Target, an L,D-transpeptidase from Eubacteriales: NTYAEVDMSAQHMWYVQNGQVVLETDVVTGEPIPSRITPEGVYSLMWKQRDATLVGDIKPETGKPEYETDVAYWMQVTSSGVGFHDAIWQTAFGGTLYQISGTGSHGCINMPLDQAGALFNMIEPGIPVIFHW

Starting design, a 92-residue minibinder: GDSSARKRSVVVMVYKKDNGKYQQLPGVRFRNFDDFDEFLFGMSKNFKPDDVVIYLWDDLDDDENFVDLLKSSKGKPLTLDEAREVVKELLR

Predicted starting complex, target first:
Amino acid sequence: NTYAEVDMSAQHMWYVQNGQVVLETDVVTGEPIPSRITPEGVYSLMWKQRDATLVGDIKPETGKPEYETDVAYWMQVTSSGVGFHDAIWQTAFGGTLYQISGTGSHGCINMPLDQAGALFNMIEPGIPVIFHW
Amino acid sequence: GDSSARKRSVVVMVYKKDNGKYQQLPGVRFRNFDDFDEFLFGMSKNFKPDDVVIYLWDDLDDDENFVDLLKSSKGKPLTLDEAREVVKELLR
């Protein structure tokens, strides 16, 4: 059995390969408000990309994206655009950080750089991904 | 040969039709065709072609003006196949 699991209550993720935990790390998930909360569910990895630039909605008043964020590893999970990525701007992970305004993500699973890279090298499109409380 | 240094990248904005509403997927900037082609493969495995439209734009050197996005796609959405051909030309 091979899958990725995110426990949002624990702010921790595991990658299980053939029944063995081969990677685990604390994470920061979506701020727990309706517009940002990480959606619980059973998913599969959709696609992944090294050196991605994530671009938010184009604001009509400025003609510019709401955000533009460079990540070394992007691993998209939900069709709504939630995925795993490195978050070099985060100084710590886990605990209750996701509940702090401005620290919780917009829904994605923020990971330390080295751990995001390790996950990227192991996970492939179609592998199950579980987000739960 | 004949080339000058290319500084072009393309931003891909994807919209999925779902129950009569459009849902934006995250936009992604691509700087080479191989990465974009991998993205398209993932999209084709996860969405019916008729359910997705793509808007593109290019930057010549920097991120100064996203309003030019509409110029790159001529202000209209593209299918996955159309986007593939346009991005192939833009990032060759």

The site took in the target's strand residues Met46 to Gln49 and Ala52 to Val55, the adjoining loop with Asp57 and Ile58, and nearby Pro65, Glu68, Trp74, Gln76 and Ser79 to Gly81. All structures and outcomes here were computed by a model, not measured.

The starting binder paired its second strand with the target's backbone, Gly27 to target Val55 and Arg29 to target Thr53, and Arg29 also formed a salt bridge with target Glu68. The binder's Val28, Phe30 and Phe39 gathered around target Trp47.

The first candidate, G27M+F66I+V67A, was far less likely to bind than the start, by the model. It had no reliable placement on the target, so no new contacts could be read. The binder's Phe66 and Val67, in the second helix, had only grazed target Glu68 and Gly63, whereas Gly27 lay in the paired strand. A side chain there may have disturbed the pairing, though the mutations were not separated.

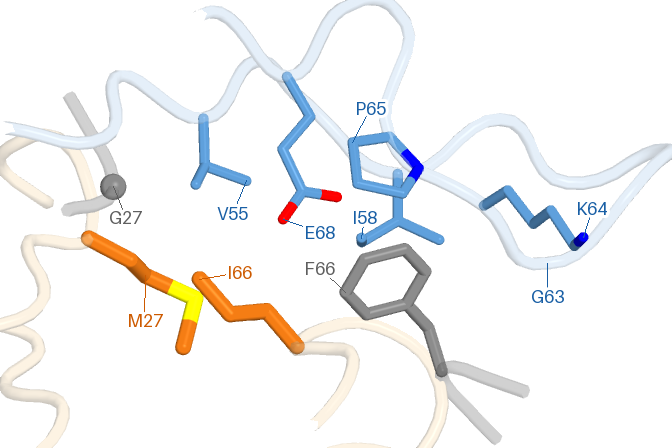
G27M and F66I near target Val55, Ile58 and Glu68, with old side chains in gray, new ones in orange and target residues in blue. In every panel, a dashed line is a polar contact in that particular model; the text follows the consensus of the predictions, so the two can differ.

F30Y+D35K lowered the predicted likelihood of binding. The binder's Phe30 had rested against target Trp47 and Gln49, and its first-helix Asp35 against Gln49. The mutations brought a hydroxyl and a reversed charge to the same corner, but the complex was too uncertain to show which mattered.

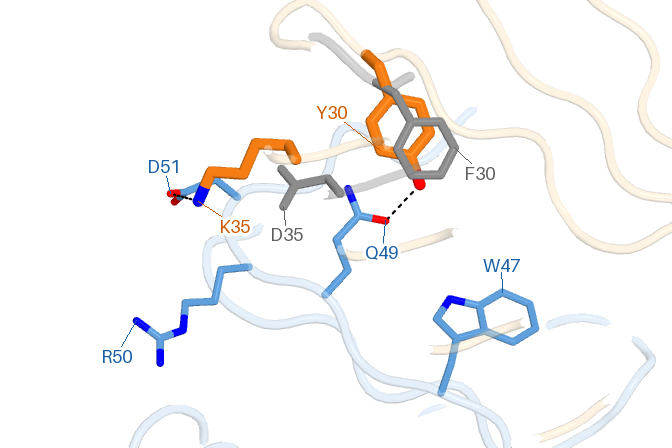
F30Y and D35K beside target Trp47 and Gln49.

The model also judged P26A+G27K less likely to bind than the start. The binder's second strand gave up the proline ring that had touched target Gly81 and gained a long, charged side chain opposite target Val55. No dependable arrangement emerged, leaving crowding at position 27 as a plausible but unconfirmed cause.

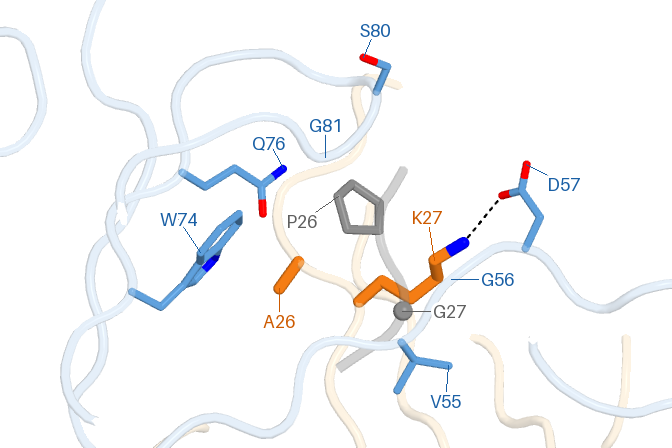
G27K and P26A with target Val55, Asp57, Gln76 and Gly81.

With M13Q+R29K+R31A, binding was predicted to be less likely. The binder's first-strand Met13 had lain against target Ile58, and its loop residue Arg31 had hydrogen-bonded to target Thr53. Lysine kept the charge at position 29 but lacked arginine's broad guanidinium group, which suits a carboxylate like that of target Glu68. Any of these changes could have contributed, and the model found no convincing fit.

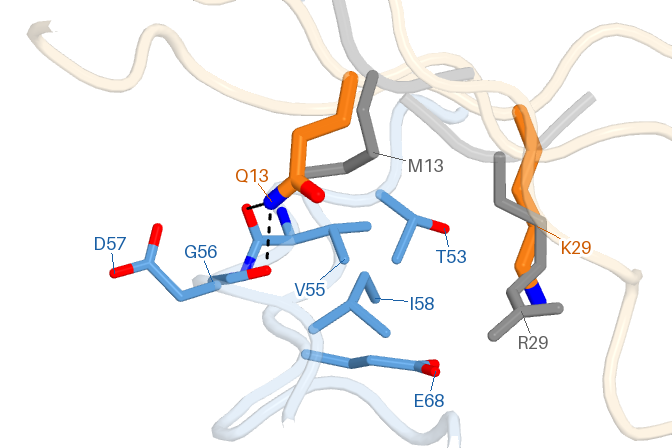
R29K and M13Q near target Thr53, Ile58 and Glu68.

R29Q+E64R came out less likely to bind in the model, so the start remained the current lead. Its position on the target was again unresolved. Neutral glutamine could not reproduce the salt bridge to target Glu68, which seemed a likelier cause than the change to binder Glu64, a loop residue that had only brushed target Lys64.

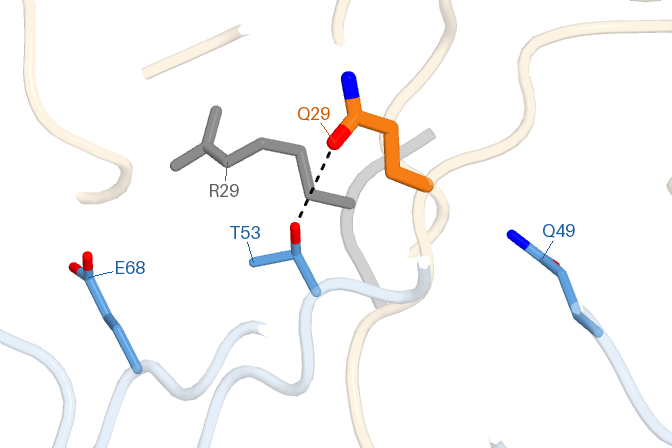
R29Q with target Gln49, Thr53 and Glu68.

For M13V+N46T+F66Y, the computed chance of binding fell. Short, branched side chains replaced binder Met13 and Asn46, which had reached target Ile58 and Met46, and binder position 66 gained a hydroxyl near target Glu68. Lost reach was a possible explanation, but there was no trustworthy complex to check it against.

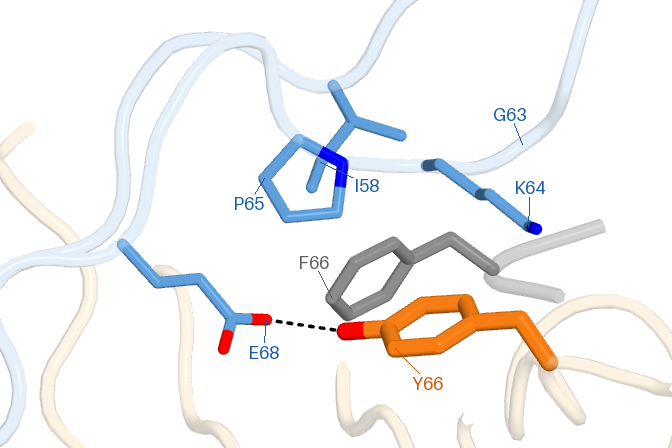
F66Y near target Ile58, Pro65 and Glu68.

V28H+K45R was far more likely to bind, by the model, and became the current lead. In the binder's paired strand, His28 leaned on target Trp47 as valine had, now with a flat, polar ring able both to stack and to hydrogen-bond. Binder position 45, in the first helix, made no lasting contact before or after. Elsewhere, the backbone of binder Asp35 gained a hydrogen bond to target Gln49, while binder Phe30 eased away from it. Location suggested His28 as the larger contributor, but these small shifts did not explain so large a gain.

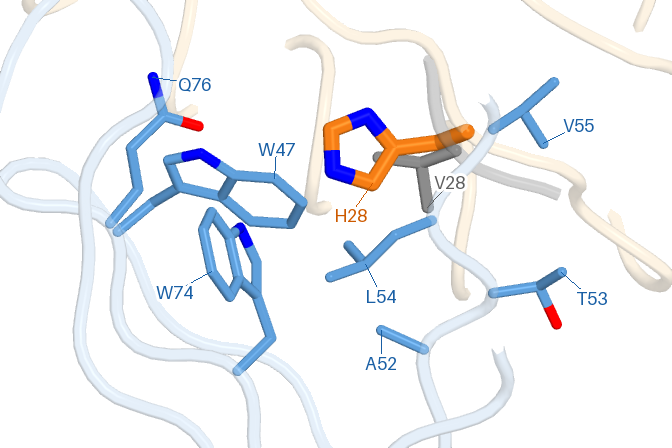
V28H among target Trp47, Thr53, Leu54 and Trp74.

Adding F30Y+E64L to that lead made predicted binding far less likely. Binder Tyr30 now pressed against target Gln49 and hydrogen-bonded to it, where phenylalanine had hardly reached, and binder Leu25 gained contact with target Ser80. Binder Leu64 lost the glutamate's faint touch on target Lys64. The contacts did not account for the drop, although trading a loop charge for a hydrophobic group may have been costly.

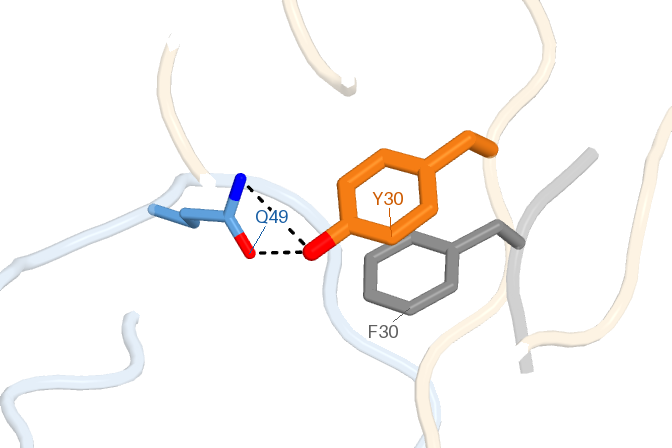
F30Y beside target Gln49.

P26A+D61L raised the modelled likelihood of binding, and both mutations were carried forward. Binder Pro26 had sat against target Ser80 and Gly81, whereas alanine only skimmed target Trp47 and Gln76. Binder loop position 61 had no steady partner in either form. The gains lay elsewhere: binder Tyr15 met target Asp57 with packing and a hydrogen bond, and binder Gln24 bonded to the backbone of target Val55, although His28 left target Trp47. Removing proline's constraint may have let the strand settle differently. The result also cast suspicion on the lysine in the earlier P26A+G27K.

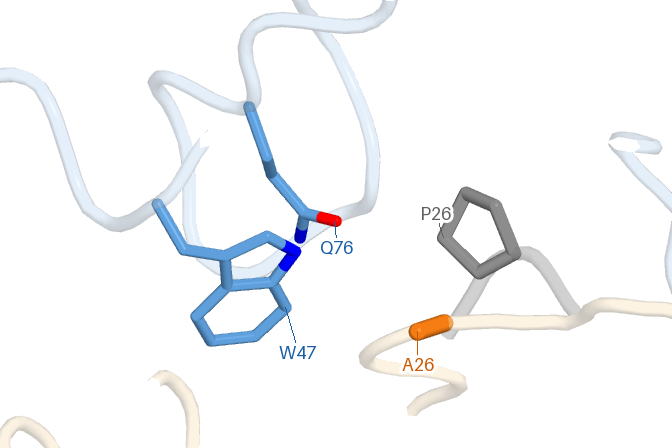
P26A near target Trp47 and Gln76, with the old binder laid onto the new pose.

Against this new lead, L25Y+N46V was far less likely to bind in the prediction. Binder Leu25 had touched target Trp47 and Ser79 while its backbone bonded to target Gln76. The bulkier tyrosine lay against Ser79 and Ser80, without that bond. In the binder's first helix, Val46 still touched target Met46 but had no amide to bond with its backbone. Binder His28 regained target Trp47, yet the recent gains at Tyr15 and Gln24 disappeared, suggesting that packing could not make up for lost hydrogen bonds.

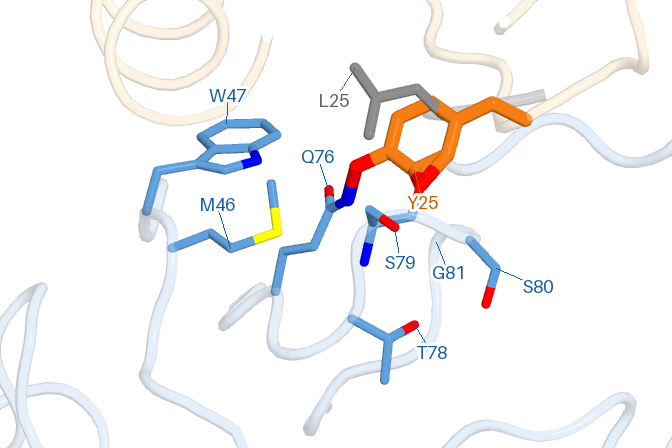
L25Y with target Trp47, Gln76, Ser79 and Ser80.

The model rated Y15F+R29E+F47Y far less likely to bind. It could not place this candidate with confidence. Binder position 15 lost the hydroxyl suited to target Asp57, while loop residue Phe47, which had nestled against target Met46 and Ser79, gained one. Perhaps most damaging, Glu29 put a negative charge where arginine had paired with target Glu68.

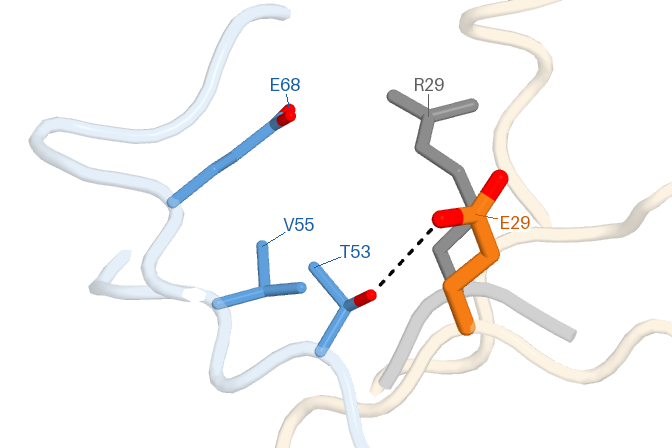
R29E near target Thr53, Val55 and Glu68.

L25N+G27I sharply reduced the predicted chance of binding. A polar amide replaced the binder leucine that had touched target Trp47, and a bulky, branched residue replaced the glycine opposite target Val55. Both could have unsettled the strand, but no reliable complex was available to tell them apart.

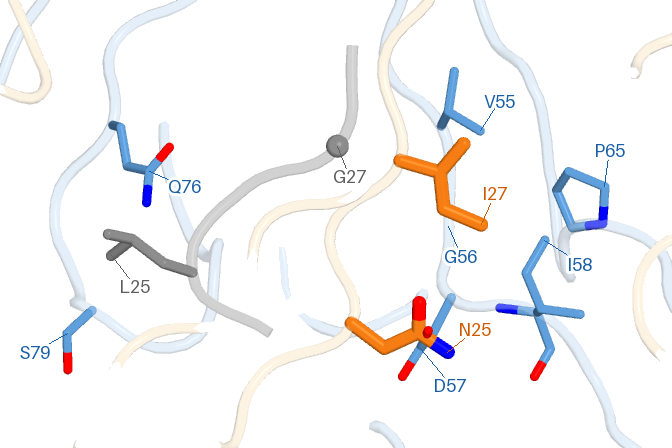
L25N and G27I laid onto the earlier design's pose, near target Val55, Ile58, Gln76 and Ser79.

E38I+D62S was less likely to bind than the current lead, according to the model. Neither original residue had held a steady contact. The binder's new Ile38, in the first helix, just reached target Lys48 and Gln49, and its loop residue Ser62 remained unengaged. The cost may have been indirect, since binder Leu25 came off target Trp47 and binder Phe39 off target Gln49.

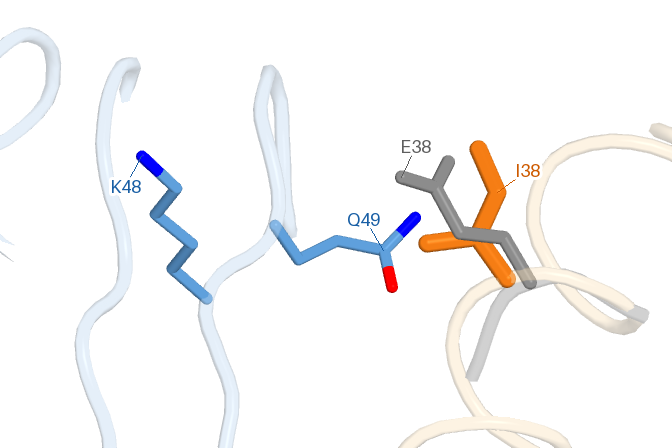
E38I beside target Lys48 and Gln49.

G27A+R29L left the design far less likely to bind, by the model. The mutations struck the binder residues paired with target Val55 and Thr53, and the placement became uncertain. Backbone bonds can in principle survive such changes, but leucine offered no charge to target Glu68, and even a methyl group may have been unwelcome at position 27.

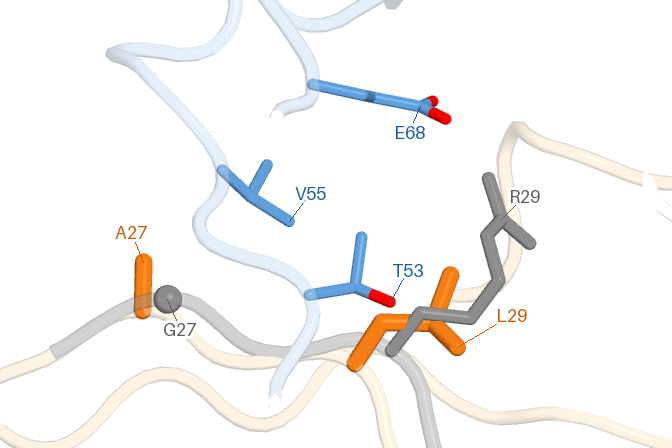
R29L and G27A with target Thr53, Val55 and Glu68.

With L25V+F30Y+D35N, the model found binding more likely, and this candidate became the current lead. The binder's smaller Val25 gave up leucine's packing, kept the backbone bond to target Gln76 and added one to the backbone of target Gly81. A polar cluster formed around target Gln49, whose amide can both donate and accept hydrogen bonds. Binder Tyr30 and the backbone of Asn35 bonded to it, where their predecessors had made only glancing contact, and binder Glu38 joined them. In exchange, binder Arg31 lost its bond to target Thr53, and Phe39 its contact with Gln49. Since F30Y had also appeared in losing candidates, its value probably depended on the accompanying mutations.

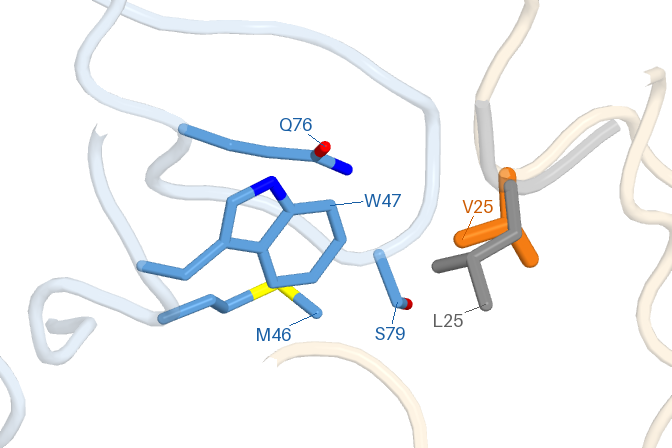
L25V near target Met46, Trp47, Gln76 and Ser79.

Y15F+G27M+L60H brought the predicted likelihood of binding down. Without its hydroxyl, binder Phe15 let go of target Asp57, while loop position 60 had no steady contact either way. Binder Met27 kept the backbone bond to target Val55 and lay against Val55 and Ile58, so a side chain could fit there. However, binder Met13 lost target Val55, and binder Gln24 lost its bonds to the target backbone at Val55 and Asp57. Contacts gained by binder His28, Arg31 and Phe39, with target Leu54, Thr53 and Gln49 respectively, apparently did not compensate.

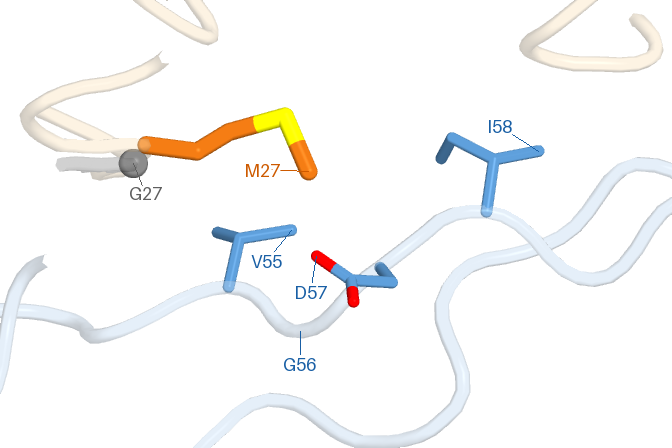
G27M alongside target Val55, Gly56, Asp57 and Ile58.

The best design overall carried L25V+P26A+V28H+F30Y+D35N+K45R+D61L. By the model, it was far more likely to bind than the start, and its interface was confidently predicted.

Final design: GDSSARKRSVVVMVYKKDNGKYQQVAGHRYRNFDNFDEFLFGMSRNFKPDDVVIYLWDDLLDDENFVDLLKSSKGKPLTLDEAREVVKELLR

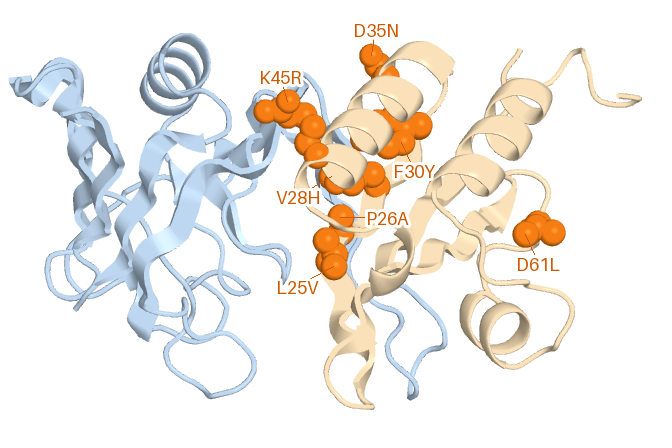
The whole final complex, with the target in pale blue, the binder in pale orange and side chains that differ from the start as orange spheres.

The predictions favored a binder strand paired backbone to backbone with the target: Val25 with target Gly81, Gly27 with target Val55 and Arg29 with target Thr53. Glycine seemed to suit position 27 by leaving its neighbors room, and arginine position 29 by reaching target Glu68. Every candidate that replaced either fared worse, though always alongside other mutations. The favored strand also had compact side chains at 25 and 26 and histidine at 28, which in the final complex touched target Trp74 and bonded to the backbone of Thr53.

Around that strand, the predictions favored hydrogen-bonding partners: binder Tyr15 and Gln24 for target Asp57, binder Tyr30, Glu38 and the Asn35 backbone for target Gln49, and binder Asn46 for the backbone of target Met46. Hydrophobic side chains covered the rest, with binder Phe39 and Met43 on target Trp47, Met13 and Leu70 on target Ile58, Phe47 on target Met46 and Phe66 on target Pro65. Binder Arg45 and Leu61 came along with no demonstrated role. On this evidence, the binder changes to avoid were a side chain at 27, loss of arginine at 29, a bulky ring or polar amide at 25, and removal of the hydroxyl at 15 or the amide at 46.